The target was the tail completion protein gp17 from Bacillaceae, or possibly one domain of it: MDSLDMFYQALKADPYISEQVGPRIKYYEYPESGDVDKPYMVLEEIAPSEPGSYADGTWLTLSVFVHVEIWSPNRTTTRLLAEKVRDHIWDTFKIRQVGGLTEYDNEVFRDARRYQGSVYREDLDQL

The starting binder was a nanobody (VHH) of 125 residues: QVQLVESGGGSVQAGGSLRLSCAASGSVDDIAKFGWFRQAPGKEREGVAALRSYSGRTYYANSVKGRFTVSLDNAKNTVYLQMNSLKPEDTALYYCAASLFLGAKDLGEDEYKYWGQGTQVTVSA

Predicted structure:
Amino acid sequence: MDSLDMFYQALKADPYISEQVGPRIKYYEYPESGDVDKPYMVLEEIAPSEPGSYADGTWLTLSVFVHVEIWSPNRTTTRLLAEKVRDHIWDTFKIRQVGGLTEYDNEVFRDARRYQGSVYREDLDQL
Amino acid sequence: QVQLVESGGGSVQAGGSLRLSCAASGSVDDIAKFGWFRQAPGKEREGVAALRSYSGRTYYANSVKGRFTVSLDNAKNTVYLQMNSLKPEDTALYYCAASLFLGAKDLGEDEYKYWGQGTQVTVSA
Repeated sequence: MDSLDMFYQALKADPYISEQVGPRIKYYEYPESGDVDKPYMVLEEIAPSEPGSYADGTWLTLSVFVHVEIWSPNRTTTRLLAEKVRDHIWDTFKIRQVGGLTEYDNEVFRDARRYQGSVYREDLDQL
Repeated sequence: QVQLVESGGGSVQAGGSLRLSCAASGSVDDIAKFGWFRQAPGKEREGVAALRSYSGRTYYANSVKGRFTVSLDNAKNTVYLQMNSLKPEDTALYYCAASLFLGAKDLGEDEYKYWGQGTQVTVSA
């Protein structure tokens, strides 16, 4: 399971995110046919995951560096989704937000955040 | 806020090459993608190439795929468009653009908030 699949599965498991975004979590690009009148998310892997923290002839962790973007016509929804993603990713993986910004333009609220850290192999079994 | 300054335009014969540069300044760490666009006289502006700054992923219009290469020098915050095998139909005013967000389309001009002034490329037969 790569870092995008990790994020996708964890985010879909959150009831608030699932209710607000539903199937509108996409990798790299949001499709032309997609609904833009409802909240949507785009995920991009910034760097491939690398094994780390070696012990006993094997690796214990995988590195993660992912960009998560949320677009919505509603300010409060965009903010709550972004905070929920930040908190859920931390609670699930201990991966922290390392950057981000927000913008309002052309009646669309945008939130873009980057998440970086390492996950233990055993934590991947909880998805 | 982001400022973009293009350079490197000029005149060349068909089959020749040019390299355009786009120096970015301001909030450059927040730029999620760069785009190169062009507008020929009497035509709508079209996307040519794009580069996502964090991942390095690139996107090209079919008309330039295989001939043009976009790249980024992070140390200089400068995006390049290497244009090879130039054709007369590549003649246009070329613009550098930047967005703070990935959005829905990399080659869609509506996705880009920051624009340079443009640099002219002329390809003679």

The site on the target was a sheet bearing charged residues (Glu44, Glu69, Glu103, Arg110, Arg114) among Ile46, His67, Trp71 and Leu101, flanked by a loop containing Tyr28 and Glu29. The binder met it mainly through CDR2 and CDR3. Numbering was sequential along each chain, with no antibody scheme applied. All structures and binding effects were predicted by computation, and none was measured. Each round altered the parent, the best design up to that point, and was compared with it.

Round 1 combined p.Phe101Trp + p.Gly103Asp in CDR3. Phe101 had rested against target Glu69, Leu101 to Glu103 and Arg110 to Ala112, while the backbone of Gly103 hydrogen-bonded to Glu69. The pair was predicted to be deleterious, and the variant could not be placed reliably. A larger ring or a new carboxylate near Glu69 could have been responsible.

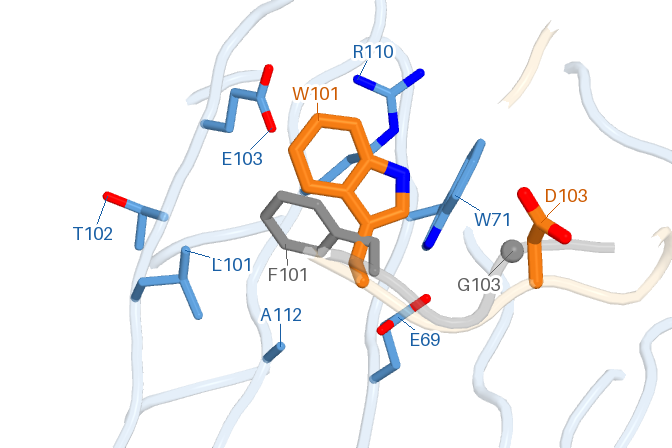
Close-up of p.Phe101Trp + p.Gly103Asp overlaid on the parent's pose near target Glu69, Leu101 and Arg110, with old side chains gray, new ones orange and target residues blue. Only one of the repeated predictions is pictured each time, with dashes for its possible hydrogen bonds; the text goes by what most predictions agree on, which may be fewer bonds.

Round 2 introduced p.Arg57Phe in CDR2, where the arginine had lain against target Tyr28. The predicted effect was deleterious, with no dependable binding geometry. Although phenylalanine can stack on tyrosine, it lacks the positive charge that may have suited this acidic surface.

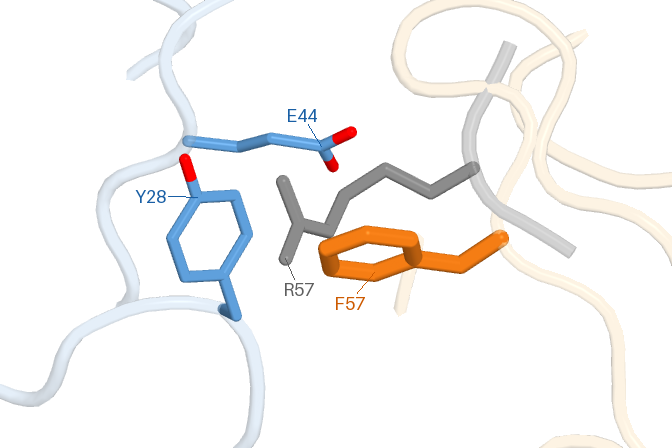
Close-up of p.Arg57Phe with target Tyr28 and Glu44.

In round 3, p.Arg57Pro replaced the same neighbor of target Tyr28. It was predicted to be deleterious and left the pose uncertain. Like phenylalanine, proline gave up charge and hydrogen-bond donors, and it may also have constrained the backbone.

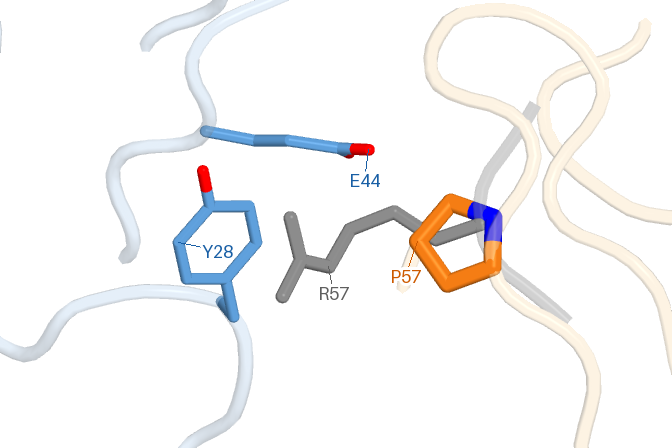
Close-up of p.Arg57Pro with target Tyr28 and Glu44.

Round 4 made p.Arg52Gly in CDR2. Arg52 had formed a salt bridge with target Glu44 and a hydrogen bond to the backbone of Tyr28. Its removal was predicted to be deleterious, and no convincing complex emerged, plausibly because this side chain had linked the target's sheet and loop.

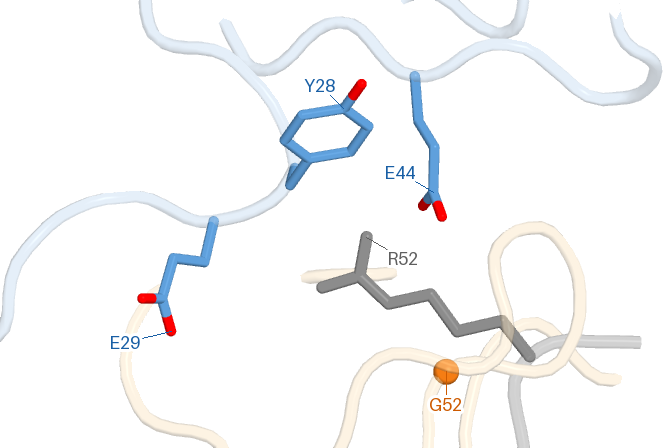
Close-up of p.Arg52Gly with target Tyr28, Glu29 and Glu44.

Round 5 used p.Arg52Gly + p.Phe101Ile, altering both the partner of target Glu44 and the ring lying across the sheet. The combination was predicted to be deleterious, without a settled pose. Since glycine alone had done the same, little could be concluded about isoleucine.

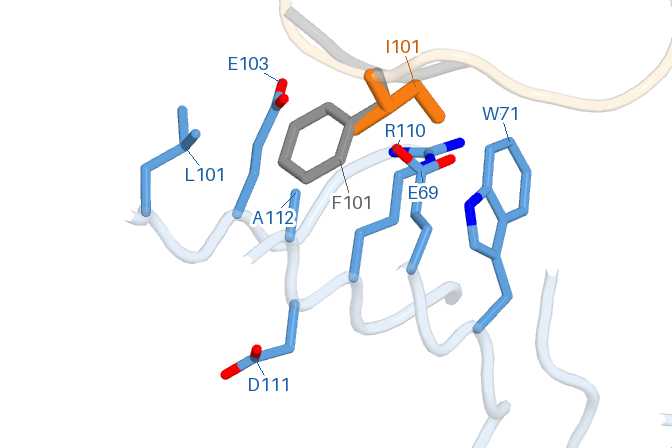
Close-up of p.Phe101Ile overlaid on the parent's pose, with target Glu69, Leu101 and Arg110.

In round 6, p.Arg52Ser put a small hydroxyl side chain in place of the arginine bonded to target Tyr28 and Glu44. The prediction was deleterious, and the binder's placement was unresolved. Serine was probably too short to span both partners and offered no charge.

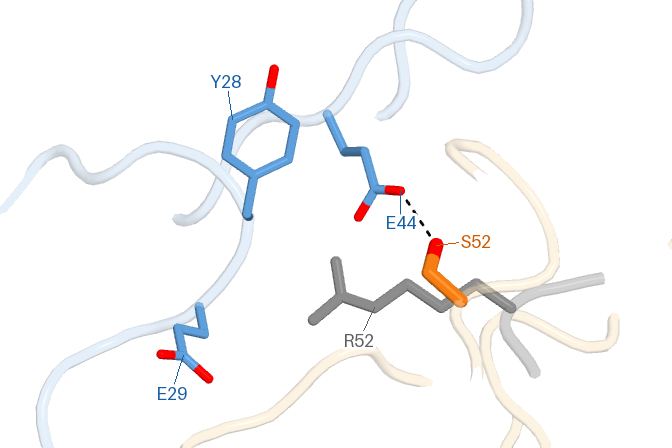
Close-up of p.Arg52Ser with target Tyr28, Glu29 and Glu44.

Round 7 tried p.Arg52Thr at that same link between target Tyr28 and Glu44. Threonine was predicted to be deleterious and yielded no trustworthy pose. Its extra methyl group presumably made up for neither reach nor charge.

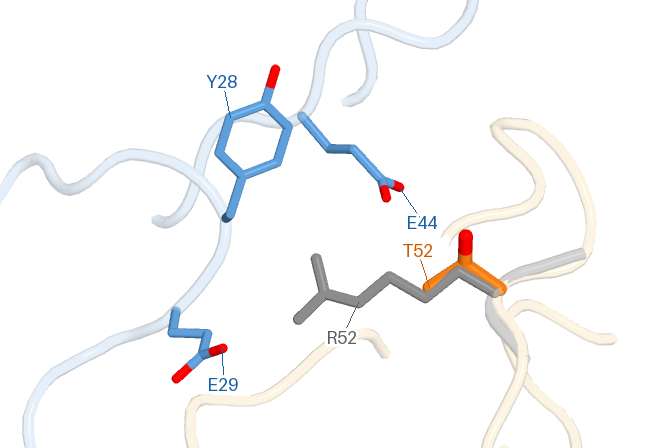
Close-up of p.Arg52Thr overlaid on the parent's pose, with target Tyr28, Glu29 and Glu44.

Round 8 brought p.Phe101Leu + p.Lys105Ser to CDR3. Phe101 had covered the sheet around target Ala112, and Lys105 had touched target Glu32 and formed a salt bridge with it. Together they were predicted to be deleterious, and the complex was poorly defined. Leucine may have covered less surface than the ring, but the two effects could not be separated.

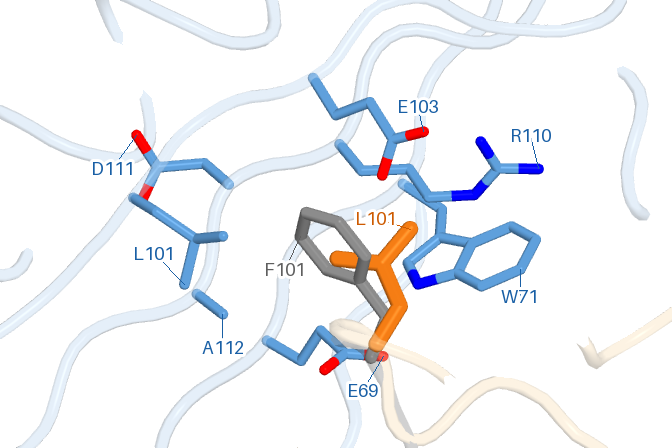
Close-up of p.Phe101Leu overlaid on the parent's pose, with target Glu69, Leu101 and Ala112.

Round 9 applied p.Arg52Lys + p.Phe101Arg to the residues facing target Glu44 and Ala112, respectively. A deleterious effect was predicted, with no reliable pose. Lysine kept the charge but not arginine's forked hydrogen-bonding group, and the new arginine may have been repelled by target Arg110; either could have contributed.

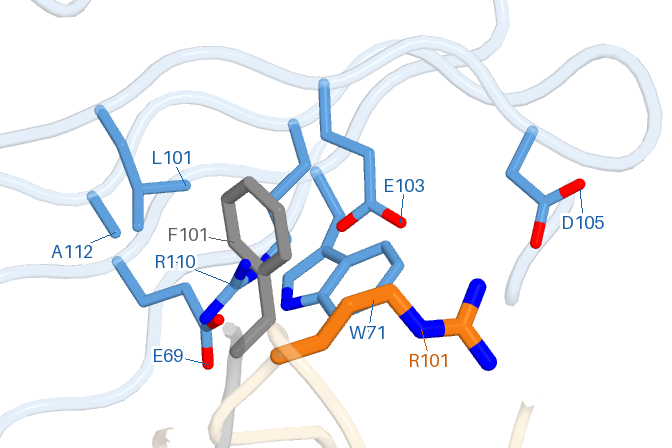
Close-up of p.Phe101Arg with target Glu69, Glu103 and Arg110.

Round 10 combined p.Asp30Asn + p.Leu100Tyr. Asp30, in CDR1, had made no persistent contact, and Leu100, in CDR3, had leaned on target Leu101. The pair was predicted to be beneficial and became the parent. Asn30 hydrogen-bonded to target Arg114, both new residues touched target Leu101, and binder Gly103 gained a backbone-to-backbone hydrogen bond with target Tyr30. A neutral amide may have settled more easily beside the leucine, and tyrosine may have covered it better, but neither substitution was tested alone.

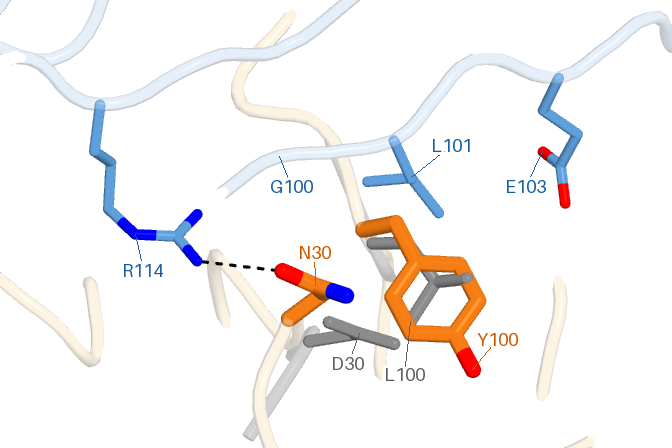
Close-up of p.Asp30Asn + p.Leu100Tyr with target Gly100, Leu101 and Arg114.

Round 11 repeated p.Arg52Ser in the new parent, where Arg52 still bonded to target Tyr28 and Glu44. It was predicted to be deleterious, although this time contacts could be read. Ser52 hydrogen-bonded to Glu44 but lost the salt bridge and the link to Tyr28. Binder Tyr54 traded packing on target Arg114 for contacts with Glu44 and His67, and binder Leu102 no longer packed against target Glu69. A hydroxyl apparently replaced only part of the arginine's role.

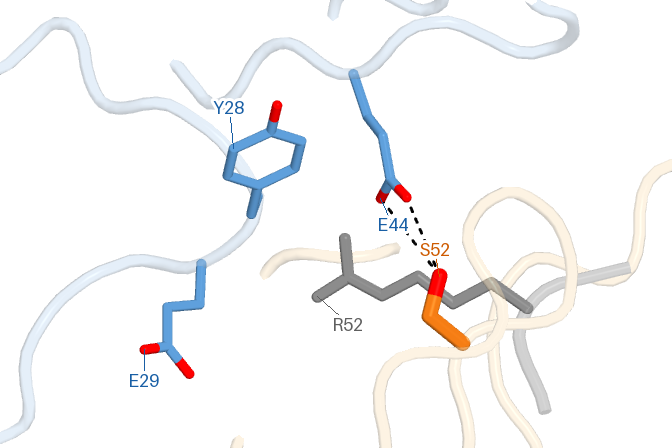
Close-up of p.Arg52Ser with target Tyr28, Glu29 and Glu44.

Round 12 introduced p.Phe101Glu, replacing a ring that in this parent touched target Glu69, Trp71, Leu101, Glu103 and Arg110 to Ala112. The substitution was predicted to be strongly deleterious, and no credible pose remained. It probably sacrificed broad packing while placing a negative charge between Glu69 and Glu103.

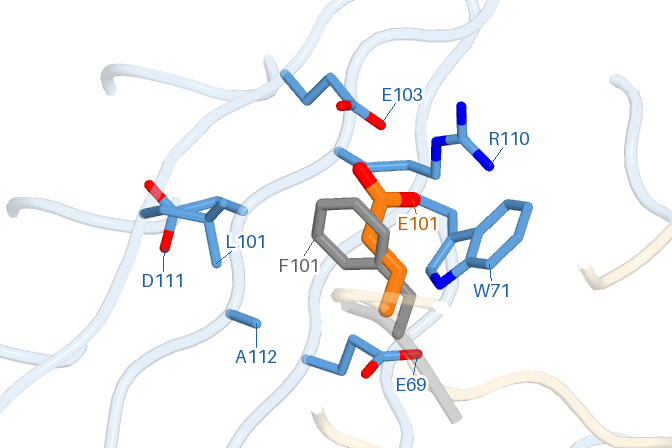
Close-up of p.Phe101Glu overlaid on the parent's pose, with target Glu69, Trp71 and Glu103.

In round 13, p.Ala32Phe enlarged a CDR1 residue that had only grazed target His67. The effect was predicted to be deleterious. The ring lay against His67 and Arg114, but the binder lost the hydrogen bonds from Tyr54 to target Arg114 and from Gly103 to target Tyr30, along with the salt bridge from Lys113 to target Glu103. The added bulk seemed to have disturbed the surrounding loops.

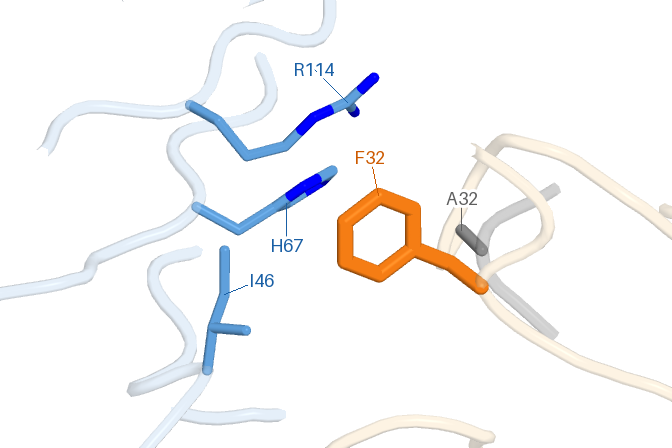
Close-up of p.Ala32Phe with target Ile46, His67 and Arg114.

Round 14 made p.Lys105Gly, removing the side chain that had packed and paired with target Glu32. This was predicted to be strongly beneficial and was carried forward. Gly105 only brushed target Glu29, and binder Ala104 lost its contact with target Tyr30, so the contacts did not explain the gain. Glycine may have let CDR3 bend more comfortably, at little cost if the salt bridge had been exposed to water.

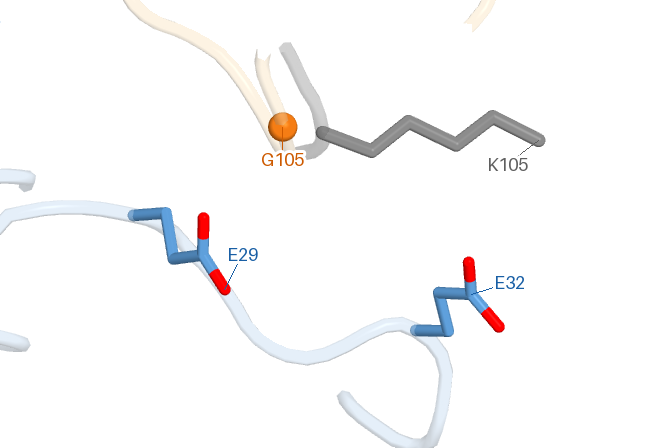
Close-up of p.Lys105Gly with target Glu29 and Glu32.

Round 15 introduced p.Tyr54Phe in CDR2. The tyrosine had rested on target Ile46 and Arg114 and hydrogen-bonded to the latter. Removing its hydroxyl was predicted to be beneficial, and the variant became the parent. Phe54 kept both packing contacts, binder Asn30 gained a hydrogen bond to the backbone of target Gly100, and binder Lys113 reached target Asp105. The ring thus appeared to be the useful part, perhaps because Asn30 also provided Arg114 with a polar partner.

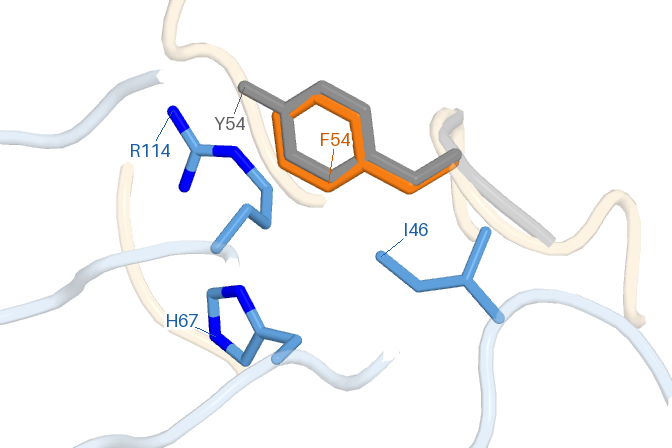
Close-up of p.Tyr54Phe with target Ile46, His67 and Arg114.

Round 16 combined p.Phe54Ser + p.Gly105Arg. Phe54 had covered target Ile46 and Arg114, whereas Gly105 had scarcely met target Glu29. The prediction was strongly deleterious. The pose shifted, with Ser54 making only glancing contact with target Glu44 and Ile46, and Arg105 lying against target Glu32 and hydrogen-bonding to the backbone of Pro31 and Glu32. Despite some new packing elsewhere, binder Asn30 lost its hold on target Gly100 and Leu101. Both losing the ring and restoring a long side chain at 105 were plausible causes.

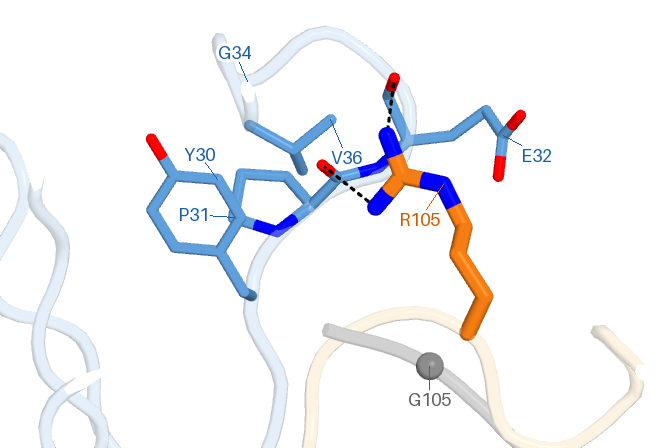
Close-up of p.Gly105Arg, with the parent overlaid on the new pose, near target Tyr30, Pro31 and Glu32.

The best design overall came from round 15 and carried p.Asp30Asn + p.Tyr54Phe + p.Leu100Tyr + p.Lys105Gly. Together these were predicted to be strongly beneficial relative to the start, and the interface was modelled with confidence.

Its sequence was: QVQLVESGGGSVQAGGSLRLSCAASGSVDNIAKFGWFRQAPGKEREGVAALRSFSGRTYYANSVKGRFTVSLDNAKNTVYLQMNSLKPEDTALYYCAASYFLGAGDLGEDEYKYWGQGTQVTVSA

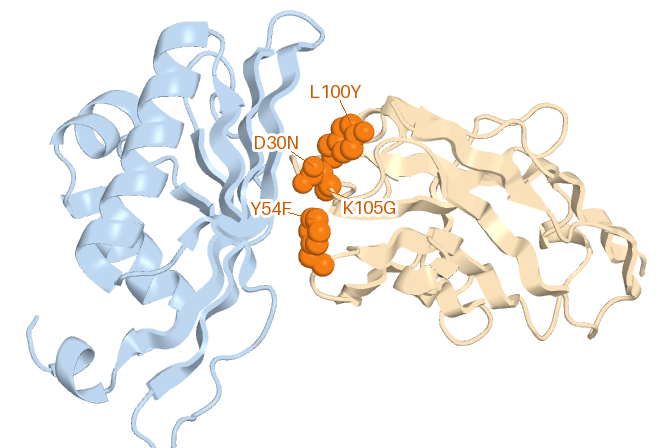
The whole final complex, with the target pale blue, the binder pale orange and side chains that differ from the start shown as orange spheres.

The predictions favored a binder with arginines at 52 and 57, both of which bridged target Tyr28 and Glu44 in the final model, and phenylalanine at 101 spread across the sheet between target Glu69 and Arg110. Beside it, binder Leu102 packed against target Glu44, His67 and Glu69, and the backbone of binder Gly103 bonded to target Tyr30 and Glu69. They also favored a nonpolar ring at 54 over target Ile46 and Arg114, glycine at 105, and, as a pair, asparagine at 30 and tyrosine at 100 around target Leu101. They argued against short side chains at 52, uncharged replacements at 57, an acid at 101 and bulk at 32. Extra contacts were not favored for their own sake: the ring at 32 added packing at a predicted cost, whereas giving up the salt bridge at 105 brought the largest predicted gain.